# Tuning a helical minibinder against an SCP2 domain

The starting design is an 83-residue minibinder that lays two helices against an SCP2 domain-containing protein from the Terrabacteria group.

Target: MKLGSLEYLREVARRSNSDKQYRALAKGQYETYTLVLEPQPEKGVKEPIIVGFDCQDGEYVEVWEGSRPTLFTISAPYGIWVEVLRGKLGATKAITMRMLKVQGPFLQLLKGANRVLRWVEILQSIPTEFDGDYARYDIAA

Starting design: SPSRLRRRIAAKRAVIAYLKALNARVIEIMMRLLRRAEETGDPDEKRALERRARELDKIWNYISRQLDRAERELERLEREMAQ

Modelled complex:
């Protein structure tokens, strides 16, 4: 399924909601996120992809396409997201090195590092179609 | 002039690299403090470590805002140079 599509977001939510480890790590957290996959026209990714989700007490209660006011905004060029999802770039390193740029209460995000790492593991298992030149890194079922 | 613009770009890149390194170090210290705060059984020590982490968070936010400004200016200079 295409990265950042509504179908993809619903699959992220379904898998996260059924993952006992993620649910335990996210318990007591009420967080909303906007993720921005910035365009790279030279790589065939011409438009930004902007998606969001609402997590209440460890449950994804809503996912959406487009921008909304949210507690966190995390942005990077499309290829950085691909490197994280294909397991070549650790999420902690990406944040520490400002390869993923965070807006929002940063200390709260750091306290949740294990939650973020588990979430990335879940996403890495989703069959994913990437855009442009990144299609060569598609994640198979 | 082109050479003045190149010097401004180089200087801005150096500032950005320095601030990025500083912020990465701040994050490392914050993570160490938070880990220690979770490990301690002493509630006074836990509160002190968390207070220190909150102070570093303010420094990180300040540097991050300076990075955002510097990166926007660098992009502007690079567009000007490309014309």
């Amino acid at each position: 399924m295409k990265l950042g599509s509504l179908e993809y977001l619903r699959e992220v939510a379904r898998r996260s909601n059924s993952d006992k480890q993620y649910r335990a790590l996210a318990k007591g957290q009420y967080e909303t996120y906007t993720l921005v996959l910035e365009p790279q026209p030279e790589k065939g990714v011409k438009e930004p992809i902007i998606v969001g989700f609402d997590c209440q007490d460890g449950e994804y209660v809503e996912v959406w396409e487009g921008s909304r006011p949210t507690l966190f905004t995390i942005s990077a060029p499309y290829g950085i997201w691909v490197e994280v999802l294909r397991g070549k770039l650790g999420a902690t390193k990406a944040i520490t090195m400002r390869m993923l740029k965070v807006q929002g209460p940063f200390l709260q995000l750091l306290k949740g590092a294990n939650r973020v790492l588990r979430w990335v593991e879940i996403l890495q298992s989703i069959p994913t179609e990437f855009d442009g030149d990144y299609a060569r890194y598609d994640i198979a079922a | 002039s082109p050479s003045r613009l190149r010097r401004r770009i180089a200087a801005k890149r150096a500032v950005i690299a320095y601030l990025k390194a500083l912020n990465a170090r701040v994050i490392e210290i914050m993570m160490r403090l938070l880990r220690r705060a979770e490990e301690t059984g002493d509630p006074d020590e836990k509160r002190a470590l968390e207070r220190r982490a909150r102070e570093l968070d303010k420094i990180w936010n300040y540097i991050s805002r300076q990075l955002d400004r510097a990166e926007r200016e660098l992009e502007r200079l690079e567009r000007e140079m490309a014309q």

Binder helix 1 supplies a mostly hydrophobic stripe: A24, I27, M30, M31 and L34 cover the target's helical residues T92, T96, F106, L107, L110 and K111. On helix 2, R54 and D57 lie against L107, and W60 against F106. The target's loop residue R98 is flanked by binder K20 and L67 and forms salt bridges with D68 and E71, while E71 also reaches K101 on a target strand. Throughout, residues numbered above 83 belong to the target, and the rest to the binder.

All structures and outcomes here come from structure prediction, and no binding was measured. Each variant is built on and compared with the reference, the best design up to that point.

## The hydrophobic patch and its borders

L34->E/L67->F/E71->D is a much poorer predicted binder than the starting design. In the reference, L34 sits among L107, L110 and K111, L67 leans on R98, and E71 pairs with R98 and K101. The variant has no reliable pose, so its new contacts cannot be read. Both ends of the interface change at once, and no single edit can be blamed.

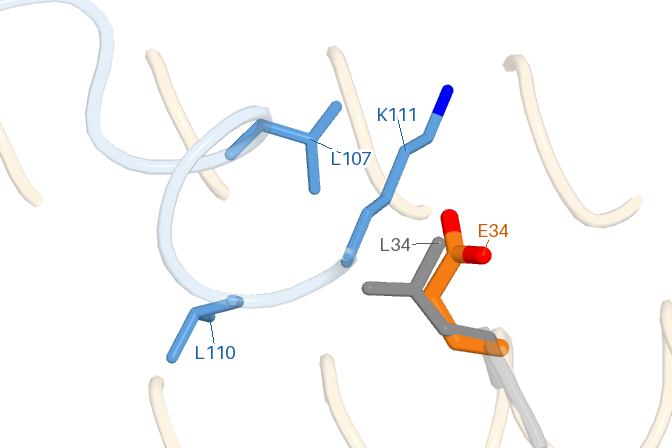
L34->E near target L107, L110 and K111, with the variant laid onto the earlier design's pose; in the close-ups, old side chains are gray, new ones orange and target residues blue. These views use one predicted model apiece and draw its polar contacts as dashes; the text goes by what most predictions agree on, which may be fewer bonds.

With W60->E, the modelled interface improves. Tryptophan rests against F106, and glutamate does too, so the contacts offer no clear explanation. Perhaps this spot on helix 2 accommodates a slim, flexible chain more easily than a large rigid ring. The variant becomes the reference.

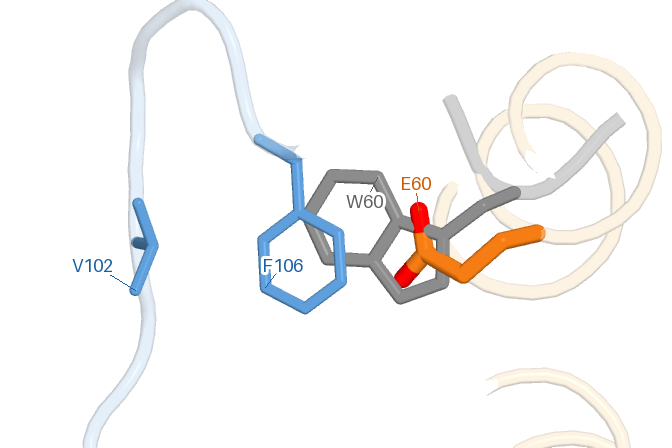
W60->E beside target V102 and F106.

N23->R/E28->I/E71->D is computed to be strongly unfavorable. N23 only grazes R98, E28 has no lasting target contact, and E71 holds its salt bridges. After the edits, the binder cannot be placed with confidence. An arginine close to R98 could be repelled, though this combination cannot establish that.

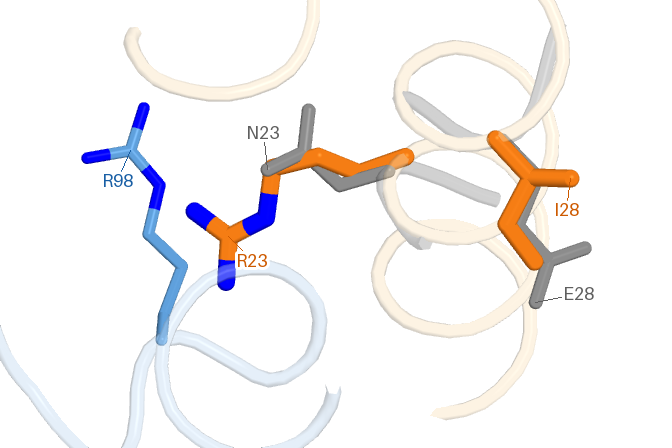
N23->R and E28->I, shown with target R98.

On its own, L34->E makes the modelled interface deteriorate sharply. The glutamate stays against L107 and K111 and even forms a salt bridge with the lysine, but it loses leucine's contact with L110. The ion pair apparently cannot pay for the lost packing and for a charge beside a greasy surface. This edit may be enough to account for the first variant's result.

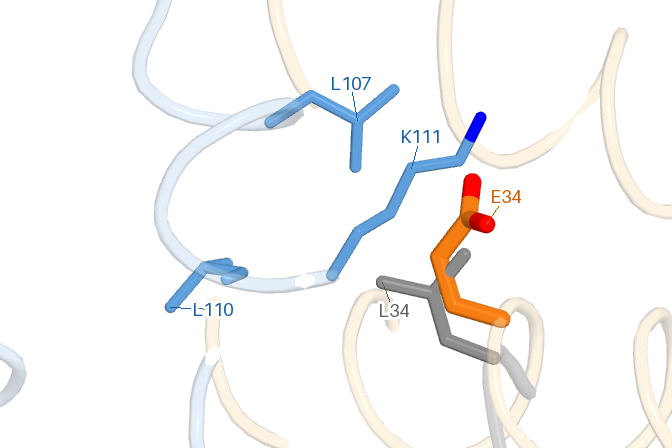
L34->E with target L107, L110 and K111.

## Around R98 and L107

A53->L/D68->Q/E71->D gives a far poorer predicted binder. Leucine turns alanine's marginal contact with L107 into real packing. At the polar end, however, Q68 no longer engages the target and D71 merely brushes R98, so the salt bridges from both positions are gone. That loss is the likeliest cause, although the edits are not separated here.

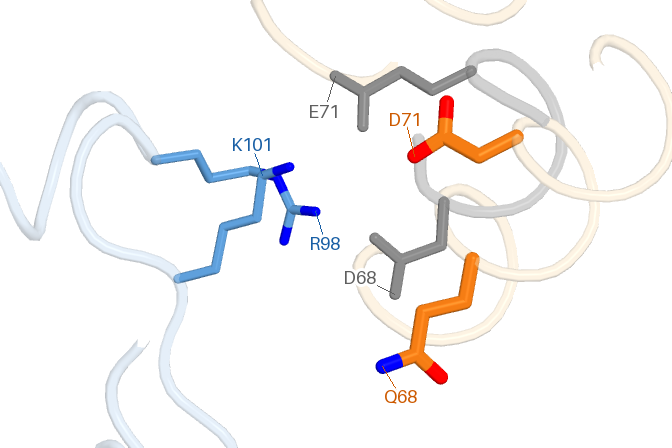
E71->D and D68->Q near target R98 and K101.

R54->W is computed to be unfavorable. In this reference the arginine makes only glancing contact with L107, whereas tryptophan packs against it. The extra contact looks attractive and does not explain the decline. A bulky aromatic may simply fit poorly at this edge of the patch.

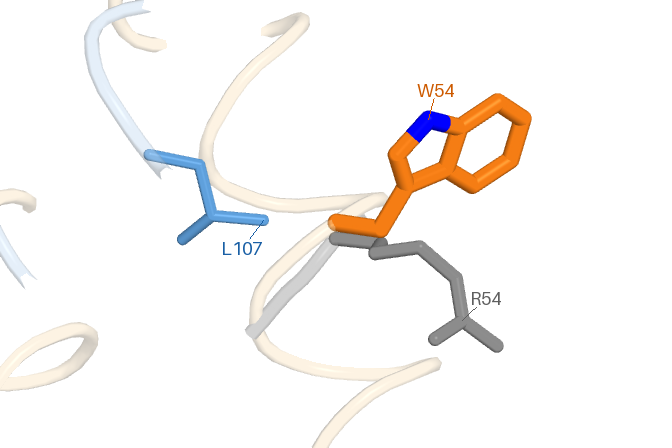
R54->W next to target L107.

N23->R alone causes a severe deterioration of the modelled interface. The asparagine lies just within reach of R98, and with arginine in its place no dependable pose emerges. A long, positive side chain could repel R98 or crowd the space around it. The edit could also account for the outcome of the earlier triple variant that contained it.

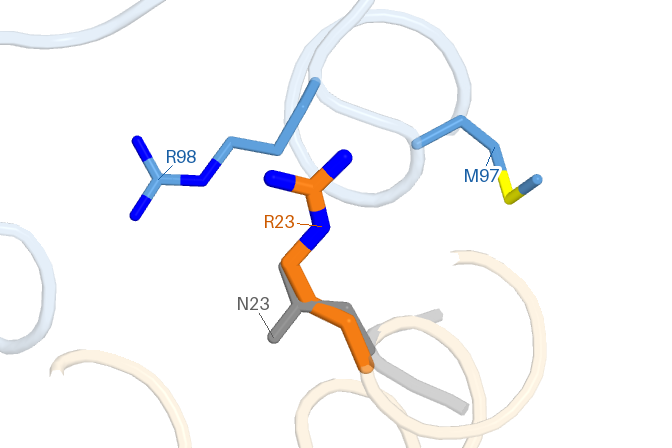
N23->R near target M97 and R98.

M30->Y/L34->Q/L67->M is a much poorer predicted binder. In the reference, M30 contacts L110, L34 spans L107, L110 and K111, and L67 rests on R98. The variant's placement is too uncertain to show what replaces these contacts. A polar residue at 34 is again a suspect, but the larger ring at 30 or the change at 67 may contribute.

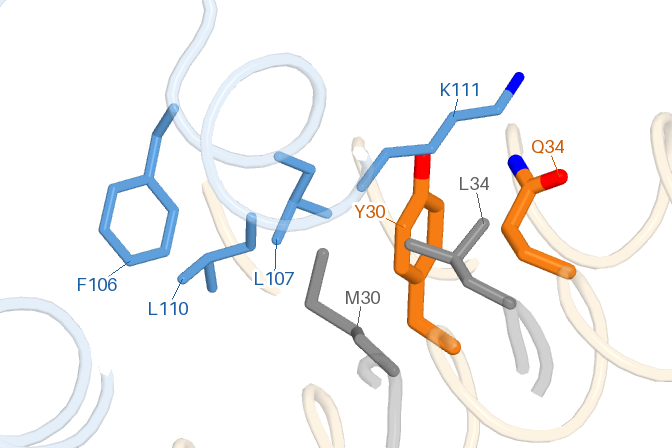
L34->Q and M30->Y with target F106, L107, L110 and K111.

## Along F106, T96 and K101

E60->K leaves the modelled interface about as good as before. Lysine lies on F106 just as glutamate does. Nearby, M30 picks up F106 and L107, while L34 lets go of L107. Since reversing the charge matters so little, the earlier gain at 60 probably came from trading tryptophan for a flexible chain. The reference keeps E60.

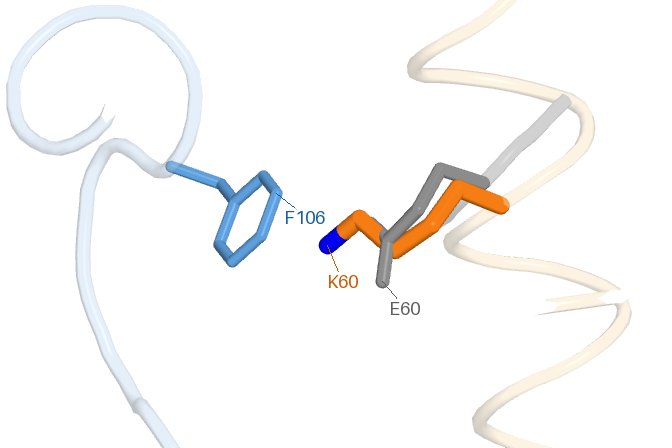
E60->K beside target F106.

For A24->M/L67->A/E71->W, the computed effect is highly unfavorable. A24 lightly touches T96 and M97, while L67 and E71 both attend to R98, with E71 also bridging to K101. No trustworthy pose remains. Methionine may crowd the target helix, alanine offers R98 less surface, and tryptophan cannot form a salt bridge, but their shares in the result are unknown.

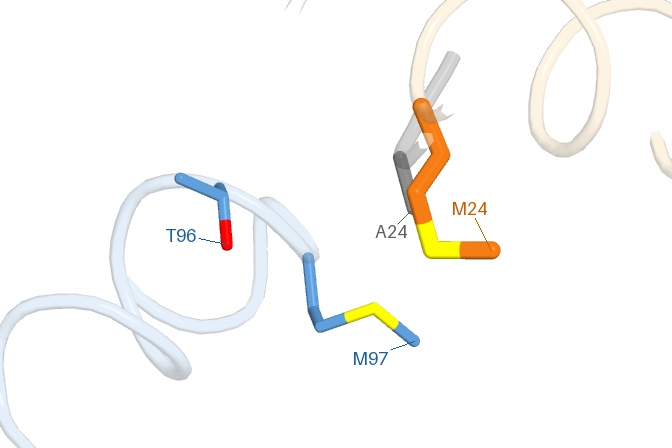
A24->M near target T96 and M97.

I27->V is computed to be roughly neutral. Valine keeps isoleucine's contacts with T96, F106 and L110 despite being one carbon smaller. Either branched hydrophobic residue seems able to fill this central spot, and I27 stays in the reference.

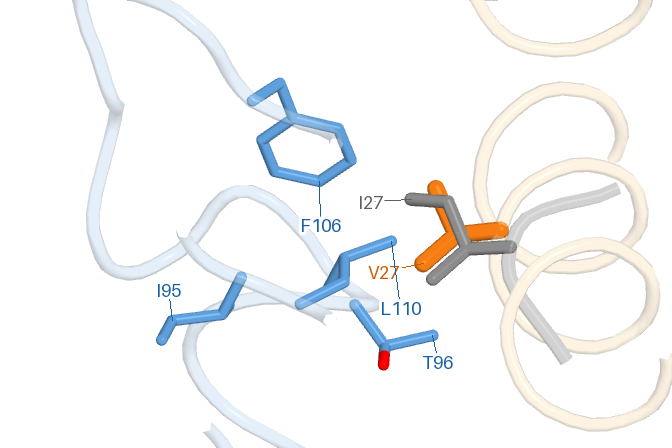
I27->V among target I95, T96, F106 and L110.

With E71->D alone, predicted binding is essentially unchanged. The shorter acid retains the salt bridge to K101 but gives up the one to R98. This suggests that E71->D was not by itself responsible for the earlier losses, and it points toward D68->Q in the variant that carried both. The reference is unchanged.

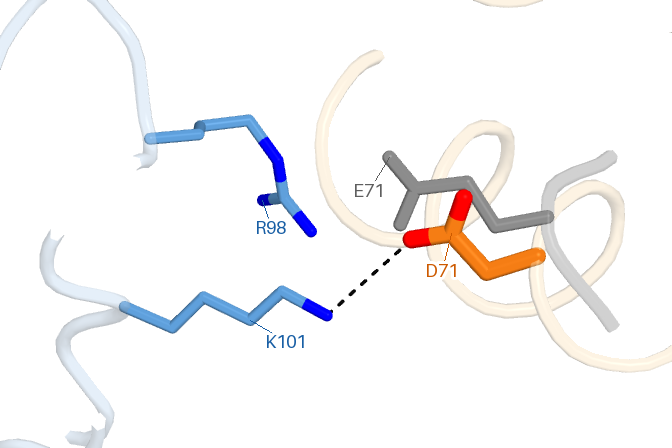
E71->D with target R98 and K101.

M31->I/I63->Y/E71->D is a better predicted binder. Isoleucine keeps methionine's contact with L110 and drops the one with T92. Neither isoleucine nor tyrosine at 63 touches the target consistently, and D71 here bridges to both R98 and K101, as E71 does. The contacts do not explain the gain, and no one edit can claim it. All three are carried into the new reference.

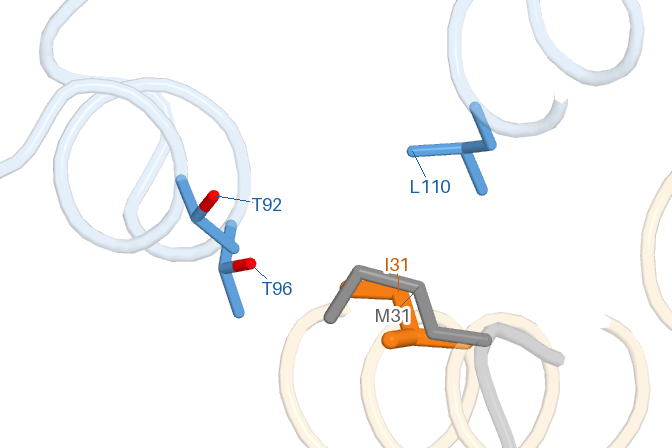
M31->I with target T92, T96 and L110.

## Where the two helices meet L107, R98 and L110

R54->Q makes no real difference to the modelled interface. Arginine lies against L107 in the current reference, and so does glutamine. The positive charge appears dispensable, and a flexible polar chain is tolerated where tryptophan was not. The reference retains R54.

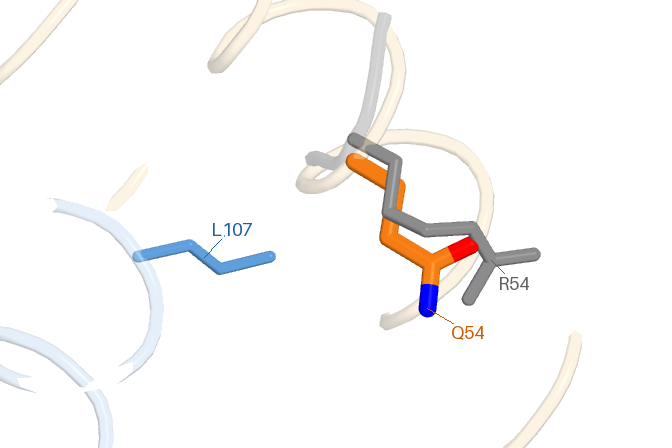
R54->Q next to target L107.

S64->F makes the modelled interface deteriorate badly. The serine hydrogen-bonds to R98, partly through its backbone, whereas phenylalanine packs against R98 and K101. R98 gains a salt bridge with E60 but loses those with D68 and D71, along with its contact with L67. The ring seems to pry the arginine away from its usual partners, at a cost the new contacts do not cover.

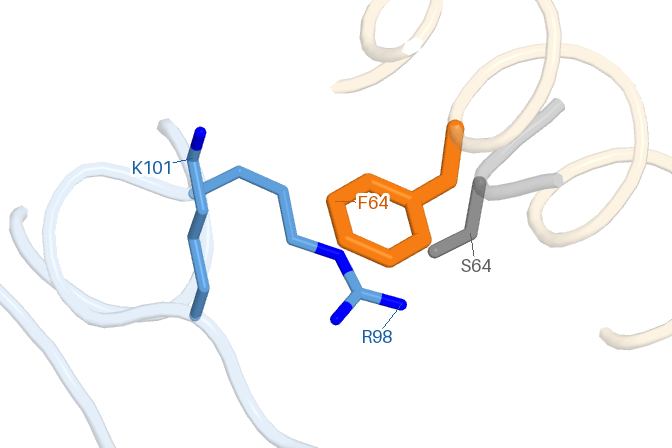
S64->F near target R98 and K101.

M30->A/I31->L/E38->L is computed to be very unfavorable. In the reference, M30 covers L107 and L110, I31 adds to the packing on L110, and E38 only skims N114. The variant cannot be positioned reliably. Cutting M30 back to alanine plausibly leaves a gap over the target's leucines, but the other two edits cannot be ruled out.

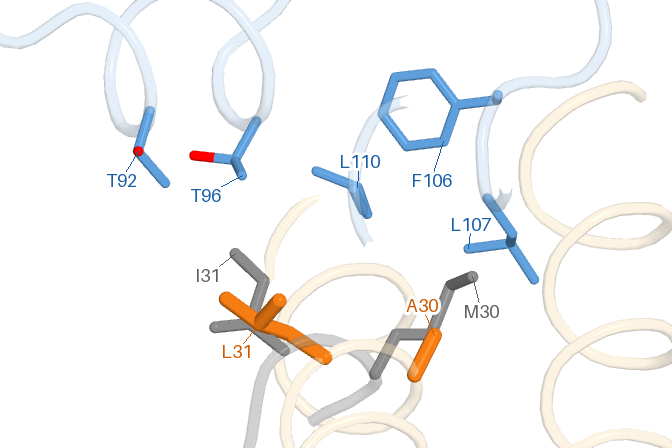
I31->L and M30->A with target T92, T96, F106, L107 and L110.

With E28->I/A53->L/R54->Q, the modelled interface improves. I28 settles against T96, which glutamate hardly reaches. L53 likewise makes firm contact with L107 where alanine scarcely does, while Q54 draws back from that leucine. Because R54->Q alone is neutral, the added hydrophobic packing is the likely source of the gain, though neither I28 nor L53 is tested singly. Both also appeared in much poorer variants, where other edits may have masked their effect. This variant becomes the reference.

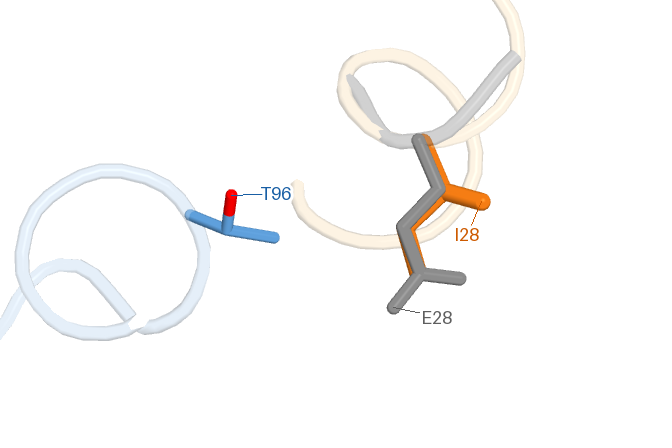
E28->I beside target T96.

## The interface as a whole

That last reference is the best design overall. It carries E28->I/M31->I/A53->L/R54->Q/W60->E/I63->Y/E71->D and is a far better predicted binder than the starting design, with a confidently modelled interface.

Final design: SPSRLRRRIAAKRAVIAYLKALNARVIIIMIRLLRRAEETGDPDEKRALERRLQELDKIENYYSRQLDRADRELERLEREMAQ

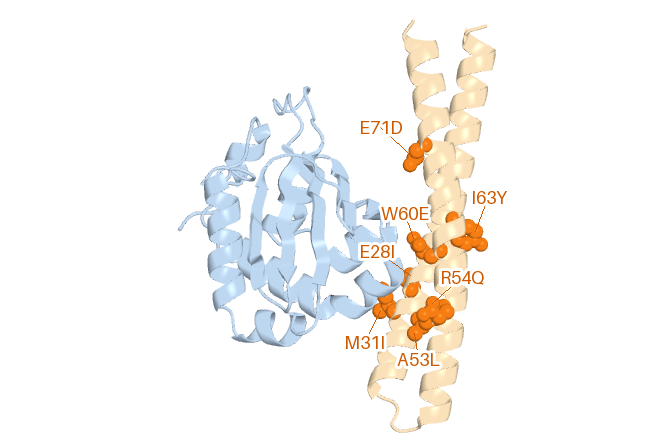
The whole final complex, with the target in pale blue, the binder in pale orange and the side chains that differ from the start as orange spheres.

The predictions favor aliphatic side chains over the target's T96, F106, L107 and L110. Binder A24, I27 and I28 cover T96, with I27 also reaching F106 and valine an acceptable substitute there. M30, I31 and L34 gather around L110, while M30, L34 and L53 cover L107. Position 34 is best kept hydrophobic, even with a salt bridge to K111 on offer.

Along the edge of this patch, the predictions favor flexible polar residues over tryptophan: glutamate or lysine at 60, and arginine or glutamine at 54. D57 adds a hydrogen bond to the backbone of L107.

Around R98 and K101, they favor acids at 68 and 71, with either aspartate or glutamate at 71, and L67 alongside the arginine. The case for D68 and L67 rests on their contacts and on combined edits. The clearest things to avoid here are an arginine at 23 and a bulky ring in place of the small serine at 64, both of which probably disturb R98.